User: How can a small helical binder grip a surface that mixes exposed aromatic rings, which favor burial, with charged side chains, which favor water? The target is a winged helix family transcriptional regulator from Actinomycetes, possibly just one domain.

Target: MIKVQEISIDPSTRRAWRAGEEITLSRKEFDLVHALITRAGDIVTRDELMREVWHTSFWTSSKTIDVHLGWVRRKLGDDSRRPHLITTIRGKGLRFEKSSPAA

Starting minibinder: PSRVERLFQEMMRRLRRLVREAKAAGASLKALADGAVDVYLYVVDKHGATEEEAEALYELFEREQRKIRRRLQ

Folding the sequences together gives this model.
Amino acid sequence: MIKVQEISIDPSTRRAWRAGEEITLSRKEFDLVHALITRAGDIVTRDELMREVWHTSFWTSSKTIDVHLGWVRRKLGDDSRRPHLITTIRGKGLRFEKSSPAA
Amino acid sequence: PSRVERLFQEMMRRLRRLVREAKAAGASLKALADGAVDVYLYVVDKHGATEEEAEALYELFEREQRKIRRRLQ
């Protein structure tokens, strides 16, 4: 069980919640959130995400990360323009924030 | 056919064109892979696909993208 801000996930059951309300994530969406939330506060590089979520045996465009991030943000209630959960660090990767920006 | 099937068929026409052009130009696998995602995004945006439709189409796209890479290796 991992909880950061209003998001909780259970890797053993692959279930996720937003503020106590269960949300449905696809396999890739869950794996993307899992990879980020376990390293909350740290930048997870695009290469790490490609290896861990999309499998390192074949090269695939890292743009797939951005496609899935859009869906994840909507399902988590994160605003892509002013995110409080997942920040894009241009040229580096993604970071799951430990706390919201000042409210 | 379903809306997703119609979107898939247009996407496949555009992907086949992309592969032909990439082979003719000697494009890198990276450029082809990036271009393939751009085709997916174009089709989704052009038709105003719902999020559910876009997710369903992307699953089909991933399977086709793997096939495309194999043909260029």
């Amino acid at each position: 069980m991992i909880k950061v801000q209003e998001i909780s996930i259970d890797p053993s059951t692959r279930r996720a919640w937003r503020a106590g309300e269960e949300i449905t994530l696809s396999r890739k969406e869950f794996d993307l959130v899992h990879a980020l939330i376990t390293r909350a506060g740290d930048i997870v590089t695009r290469d790490e995400l490609m290896r861990e979520v999309w499998h390192t045996s074949f090269w695939t465009s890292s743009k797939t990360i951005d496609v899935h991030l859009g869906w994840v943000r909507r399902k988590l209630g994160d605003d892509s323009r002013r995110p409080h959960l997942i920040t894009t660090i241009r040229g580096k990767g993604l970071r799951f924030e430990k706390s919201s920006p000042a409210a | 056919p379903s809306r997703v099937e119609r979107l898939f068929q247009e996407m496949m026409r555009r992907l086949r064109r992309l592969v032909r052009e990439a082979k003719a130009a000697g494009a890198s696998l990276k450029a082809l892979a990036d271009g393939a995602v751009d085709v997916y995004l174009y089709v989704v945006d052009k038709h105003g696909a719902t999020e559910e439709e876009a997710e369903a189409l992307y699953e089909l796209f991933e399977r086709e993208q793997r096939k495309i890479r194999r043909r260029l290796q």

Advisor: It has to cover the rings while leaving the charges a partner or access to water. All structures and binding effects here are predictions from modelled interfaces, not measurements.

User: Would leucine in place of the binder's Glu55 leave predicted binding unaffected?

Advisor: No, it drops sharply, and no reliable bound arrangement emerges. In helix 3, Glu55 lies against the target's Trp71 and pairs with its Lys75, despite the like-charged Glu29 nearby. Leucine cannot form that salt bridge, a likely cause.

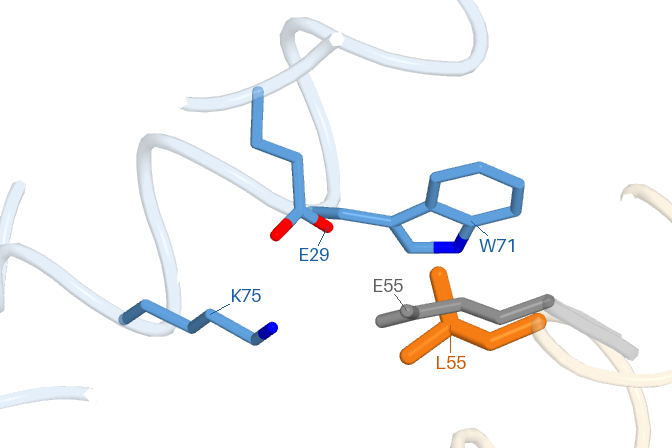
Leucine in place of Glu55 near target Glu29, Trp71 and Lys75, with the old side chain gray, the new orange and target residues blue. In every panel, a dashed line is a polar contact in that particular model; the description keeps to bonds found in a majority of the models.

User: Does the mutant with isoleucine in place of Glu62 lose predicted affinity?

Advisor: Yes, heavily, and its placement is uncertain. Glu62, in helix 3, hydrogen-bonds to the target's Trp54. Isoleucine cannot, but its branched shape could equally be the trouble.

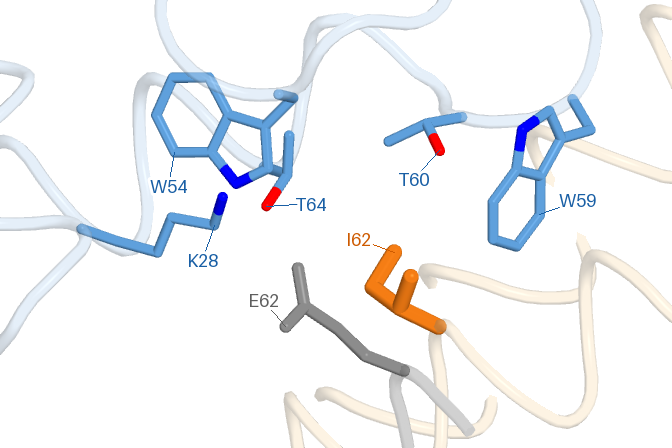
Isoleucine in place of Glu62, near target Lys28, Trp54 and Trp59.

User: What is the net effect of phenylalanine in place of Val37?

Advisor: A predicted gain, making this the current lead. From helix 2, valine touches only the target's Lys63, while the ring also reaches Ser61, Thr64 and Val67, probably burying more surface. Some neighboring packing is lost, but the binder's Tyr58, Glu62 and Gln65 gain polar contacts with the target's Trp54, Lys28 and Trp59 backbone, respectively.

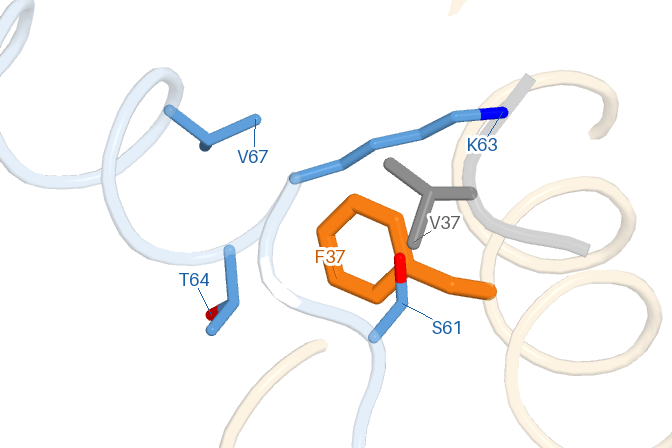
Phenylalanine in place of Val37, near target Ser61, Lys63, Thr64 and Val67.

User: Would tyrosine in place of Glu62 leave modelled binding unaffected?

Advisor: Yes, essentially, so the lead stands. The salt bridge to the target's Lys28 gives way to packing against that lysine, Trp54 and Trp59, apparently an even trade.

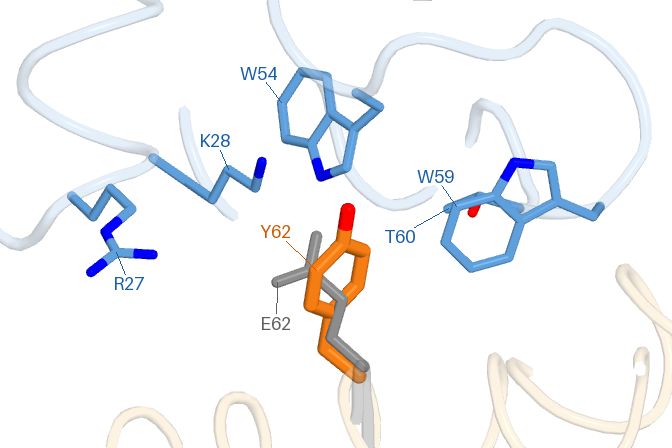
Tyrosine in place of Glu62, near target Lys28, Trp54 and Trp59.

User: Does glutamine in place of Glu51 cost predicted affinity?

Advisor: No, it gains affinity in the model and becomes the current lead. Glu51, in helix 3, packs against the target's Trp71 and forms a salt bridge with Arg74. Glutamine gives up the bridge, keeps the Trp71 packing and hydrogen-bonds to that residue's backbone. Its amide can donate a hydrogen bond where a carboxylate cannot, which may explain the gain.

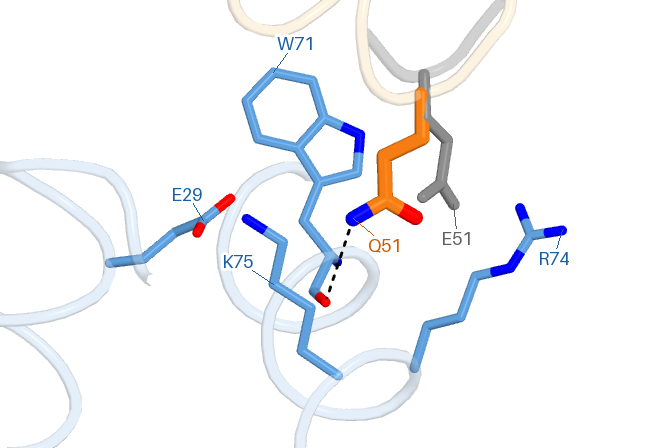
Glutamine in place of Glu51, near target Trp71 and Arg74.

User: What is the net result of alanine in place of Tyr58?

Advisor: A large predicted loss. This helix 3 tyrosine hydrogen-bonds to the target's Trp54 and Thr64 and rests against His68 and Trp71. Alanine keeps only the Trp71 contact, probably leaving a gap in the middle of the interface.

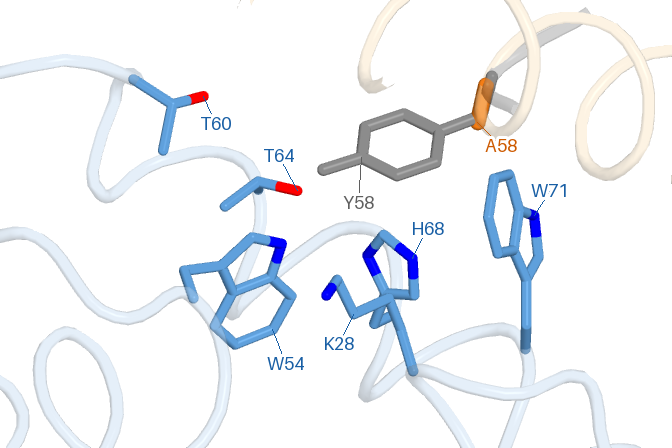
Alanine in place of Tyr58, near target Trp54, Thr64, His68 and Trp71.

User: Is it true that glutamate in place of Asp38 leaves predicted binding unaffected?

Advisor: Yes, essentially, and Asp38 stays. Either acid reaches the target's Lys63 from helix 2, so this salt bridge seems to tolerate the extra length.

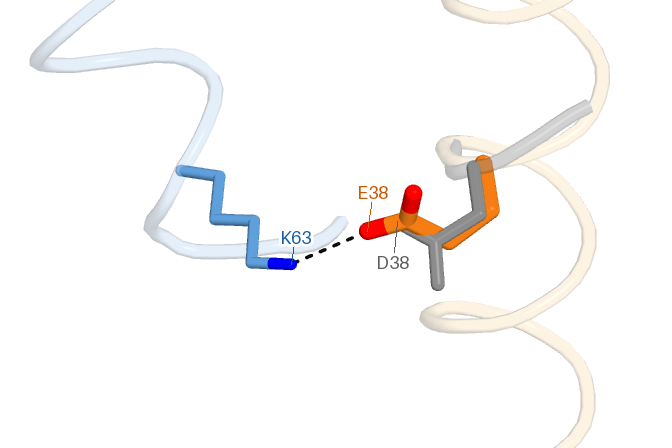
Glutamate in place of Asp38, beside target Lys63.

User: Does the mutant with glutamine in place of Phe37 lose modelled affinity?

Advisor: Yes, a great deal. Glutamine still touches the target's Ser61 and Lys63 but misses Thr64 and Val67, and the binder's Tyr58 loses its bond to target Trp54. As with valine, the patch seems underfilled without the ring.

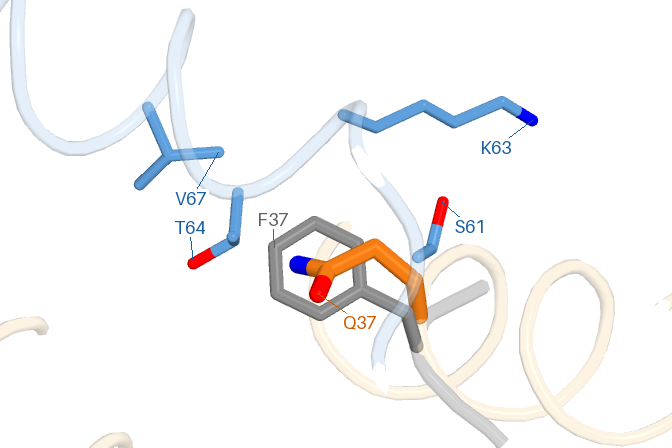
Glutamine in place of Phe37, near target Ser61, Lys63, Thr64 and Val67.

User: What is the net effect of alanine in place of Glu62?

Advisor: No real predicted change, so the lead is kept. Alanine makes no lasting contact, while the binder's Leu72 picks up the target's Trp59. The bridge to target Lys28 looks dispensable. Isoleucine's penalty may therefore reflect its shape or the earlier design it was placed in.

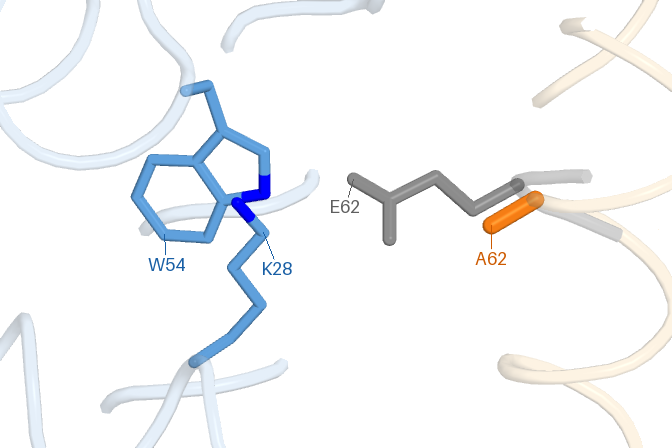
Alanine in place of Glu62, near target Lys28 and Trp54.

User: Would methionine in place of Gln65 leave predicted binding unaffected?

Advisor: No, it rises, and this mutant becomes the current lead. Gln65, in helix 3, hydrogen-bonds to the backbone of the target's Trp59. Methionine retains a backbone hydrogen bond with that loop residue and adds packing against it. A flexible, nonpolar chain plausibly suits the exposed ring.

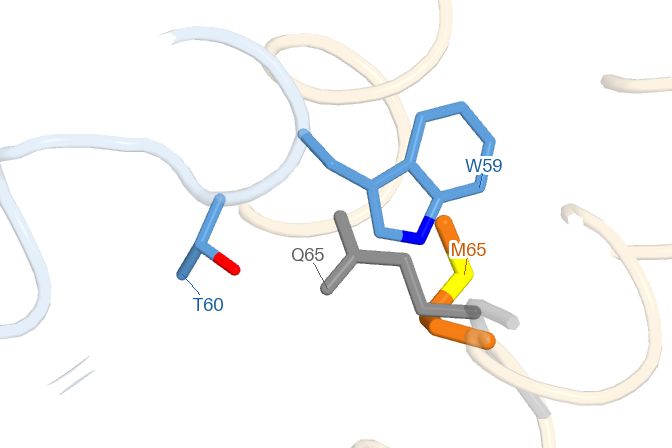
Methionine in place of Gln65, near target Trp59 and Thr60.

User: Does isoleucine in place of Ala54 cost predicted affinity?

Advisor: Yes, the modelled loss is large. Both touch the target's Trp71 from helix 3, but with isoleucine the binder's Gln51 loses its bond to that residue's backbone and Tyr58 loses its packing there. The extra bulk probably crowds them off.

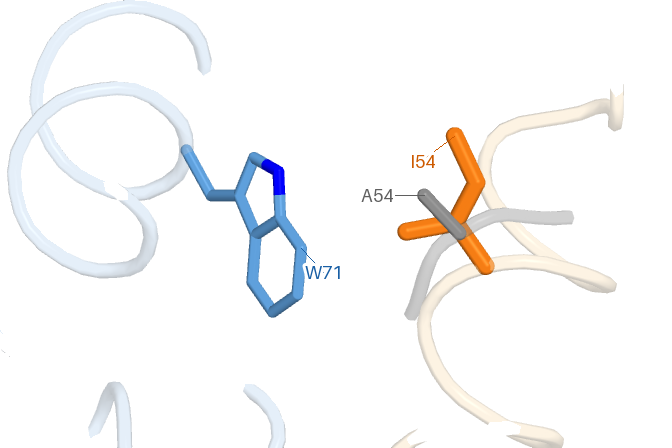
Isoleucine in place of Ala54, beside target Trp71.

User: What does lysine in place of Tyr58 do overall?

Advisor: It brings a large predicted loss, with no trustworthy model of the complex. Like alanine, lysine lacks the ring and hydroxyl that engage the target's Trp54, Thr64, His68 and Trp71, so length alone seems no substitute.

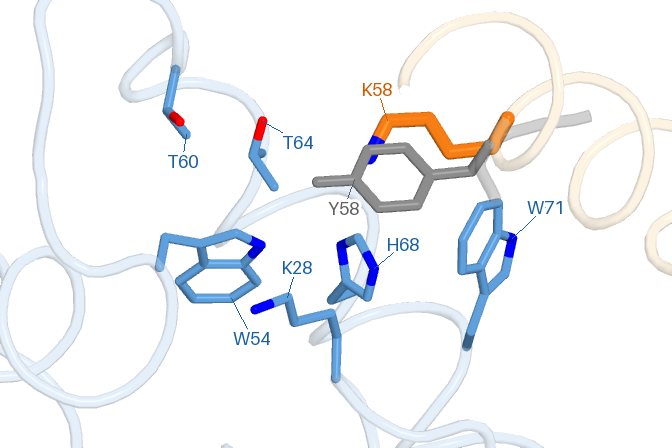
Lysine in place of Tyr58, near target Trp54, Thr64, His68 and Trp71.

User: Would glycine in place of Glu55 leave modelled binding unaffected?

Advisor: No, it falls steeply. The bridge to the target's Lys75 disappears, and glycine only grazes Trp71. It may also loosen the helix.

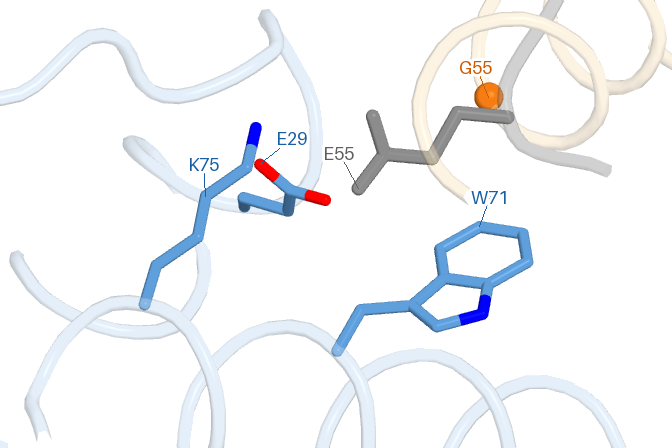
Glycine in place of Glu55, near target Glu29, Trp71 and Lys75.

User: Does the mutant with glutamine in place of Leu41 lose predicted affinity?

Advisor: Yes, though less drastically. Either helix 2 residue just brushes the target's Val67, so the contacts do not explain the loss.

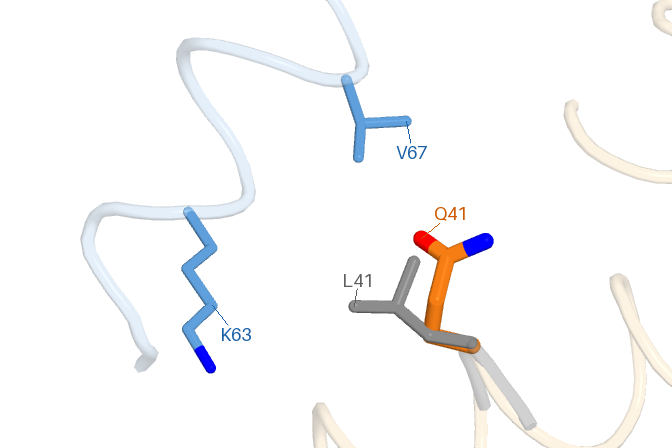
Glutamine in place of Leu41, near target Lys63 and Val67.

User: What is the net effect of glutamine in place of Glu55?

Advisor: A large predicted loss. Glutamine keeps the packing on the target's Trp71 and turns repulsion from Glu29 into a hydrogen bond, but the Lys75 bridge goes, along with several binder contacts at target Trp59. Leucine, glycine and glutamine all lack the negative charge, which suggests that it matters most here.

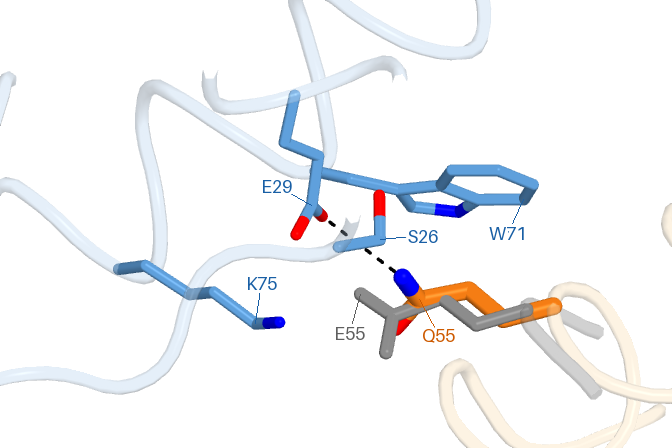
Glutamine in place of Glu55, near target Glu29, Trp71 and Lys75.

User: Is it true that leucine in place of Glu59 leaves predicted binding unaffected?

Advisor: Yes, essentially, and Glu59 stays. From helix 3 it only skims the target's Ser26 and Arg27, and leucine makes no persistent contact, so little seems at stake.

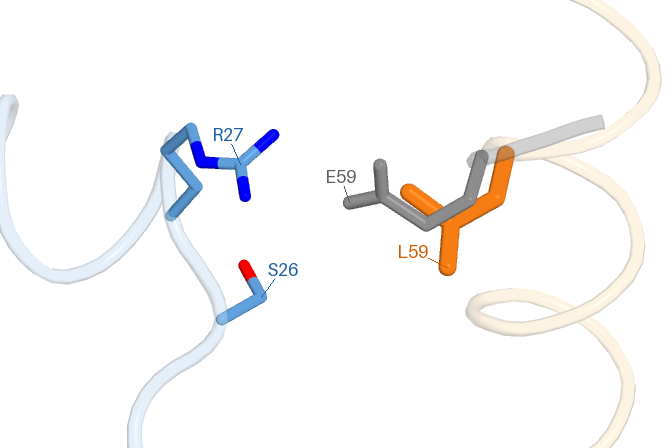
Leucine in place of Glu59, near target Ser26 and Arg27.

User: Does glutamate in place of Gln51 cost modelled affinity?

Advisor: Yes, severely. In the current lead, Gln51 hydrogen-bonds to both the target's Arg74 and its Trp71 backbone. Glutamate restores the Arg74 salt bridge but forfeits the backbone bond, apparently the more valuable contact.

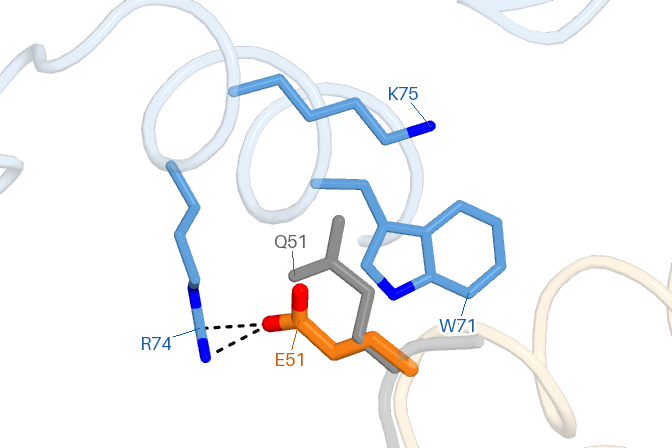
Glutamate in place of Gln51, near target Trp71 and Arg74.

User: Which design comes out best, and what does this target want from a binder?

Advisor: The best carries Phe37, Gln51 and Met65. It is predicted to bind far better than the starting design, with a confidently modelled interface.

Final minibinder: PSRVERLFQEMMRRLRRLVREAKAAGASLKALADGAFDVYLYVVDKHGATQEEAEALYELFEREMRKIRRRLQ

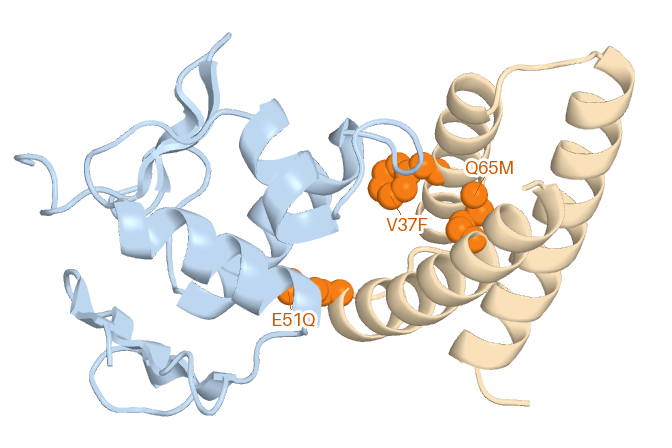
The final complex, with the target pale blue, the binder pale orange and side chains that differ from the start as orange spheres.

The predictions favor two aromatic anchors on the binder: Phe37 across the target's Ser61, Lys63, Thr64 and Val67, and Tyr58 among its Trp54, Thr64, His68 and Trp71. Around the target's Trp71, they favor a neutral amide at binder position 51, a small residue at 54 and an acid at 55 to pair with target Lys75. The target's Trp59 suits nonpolar cover from Met65, alongside the binder's Leu29, Leu32, Ala33 and Ile68.

There is modelled latitude at binder position 38, which takes either acid, at 59, which accepts leucine, and at 62, which accepts tyrosine or alanine, though isoleucine is a risk. The predictions argue against replacing either aromatic anchor with a small or polar chain, adding bulk at 54, putting an acid at 51, making Leu41 polar or removing the charge at 55.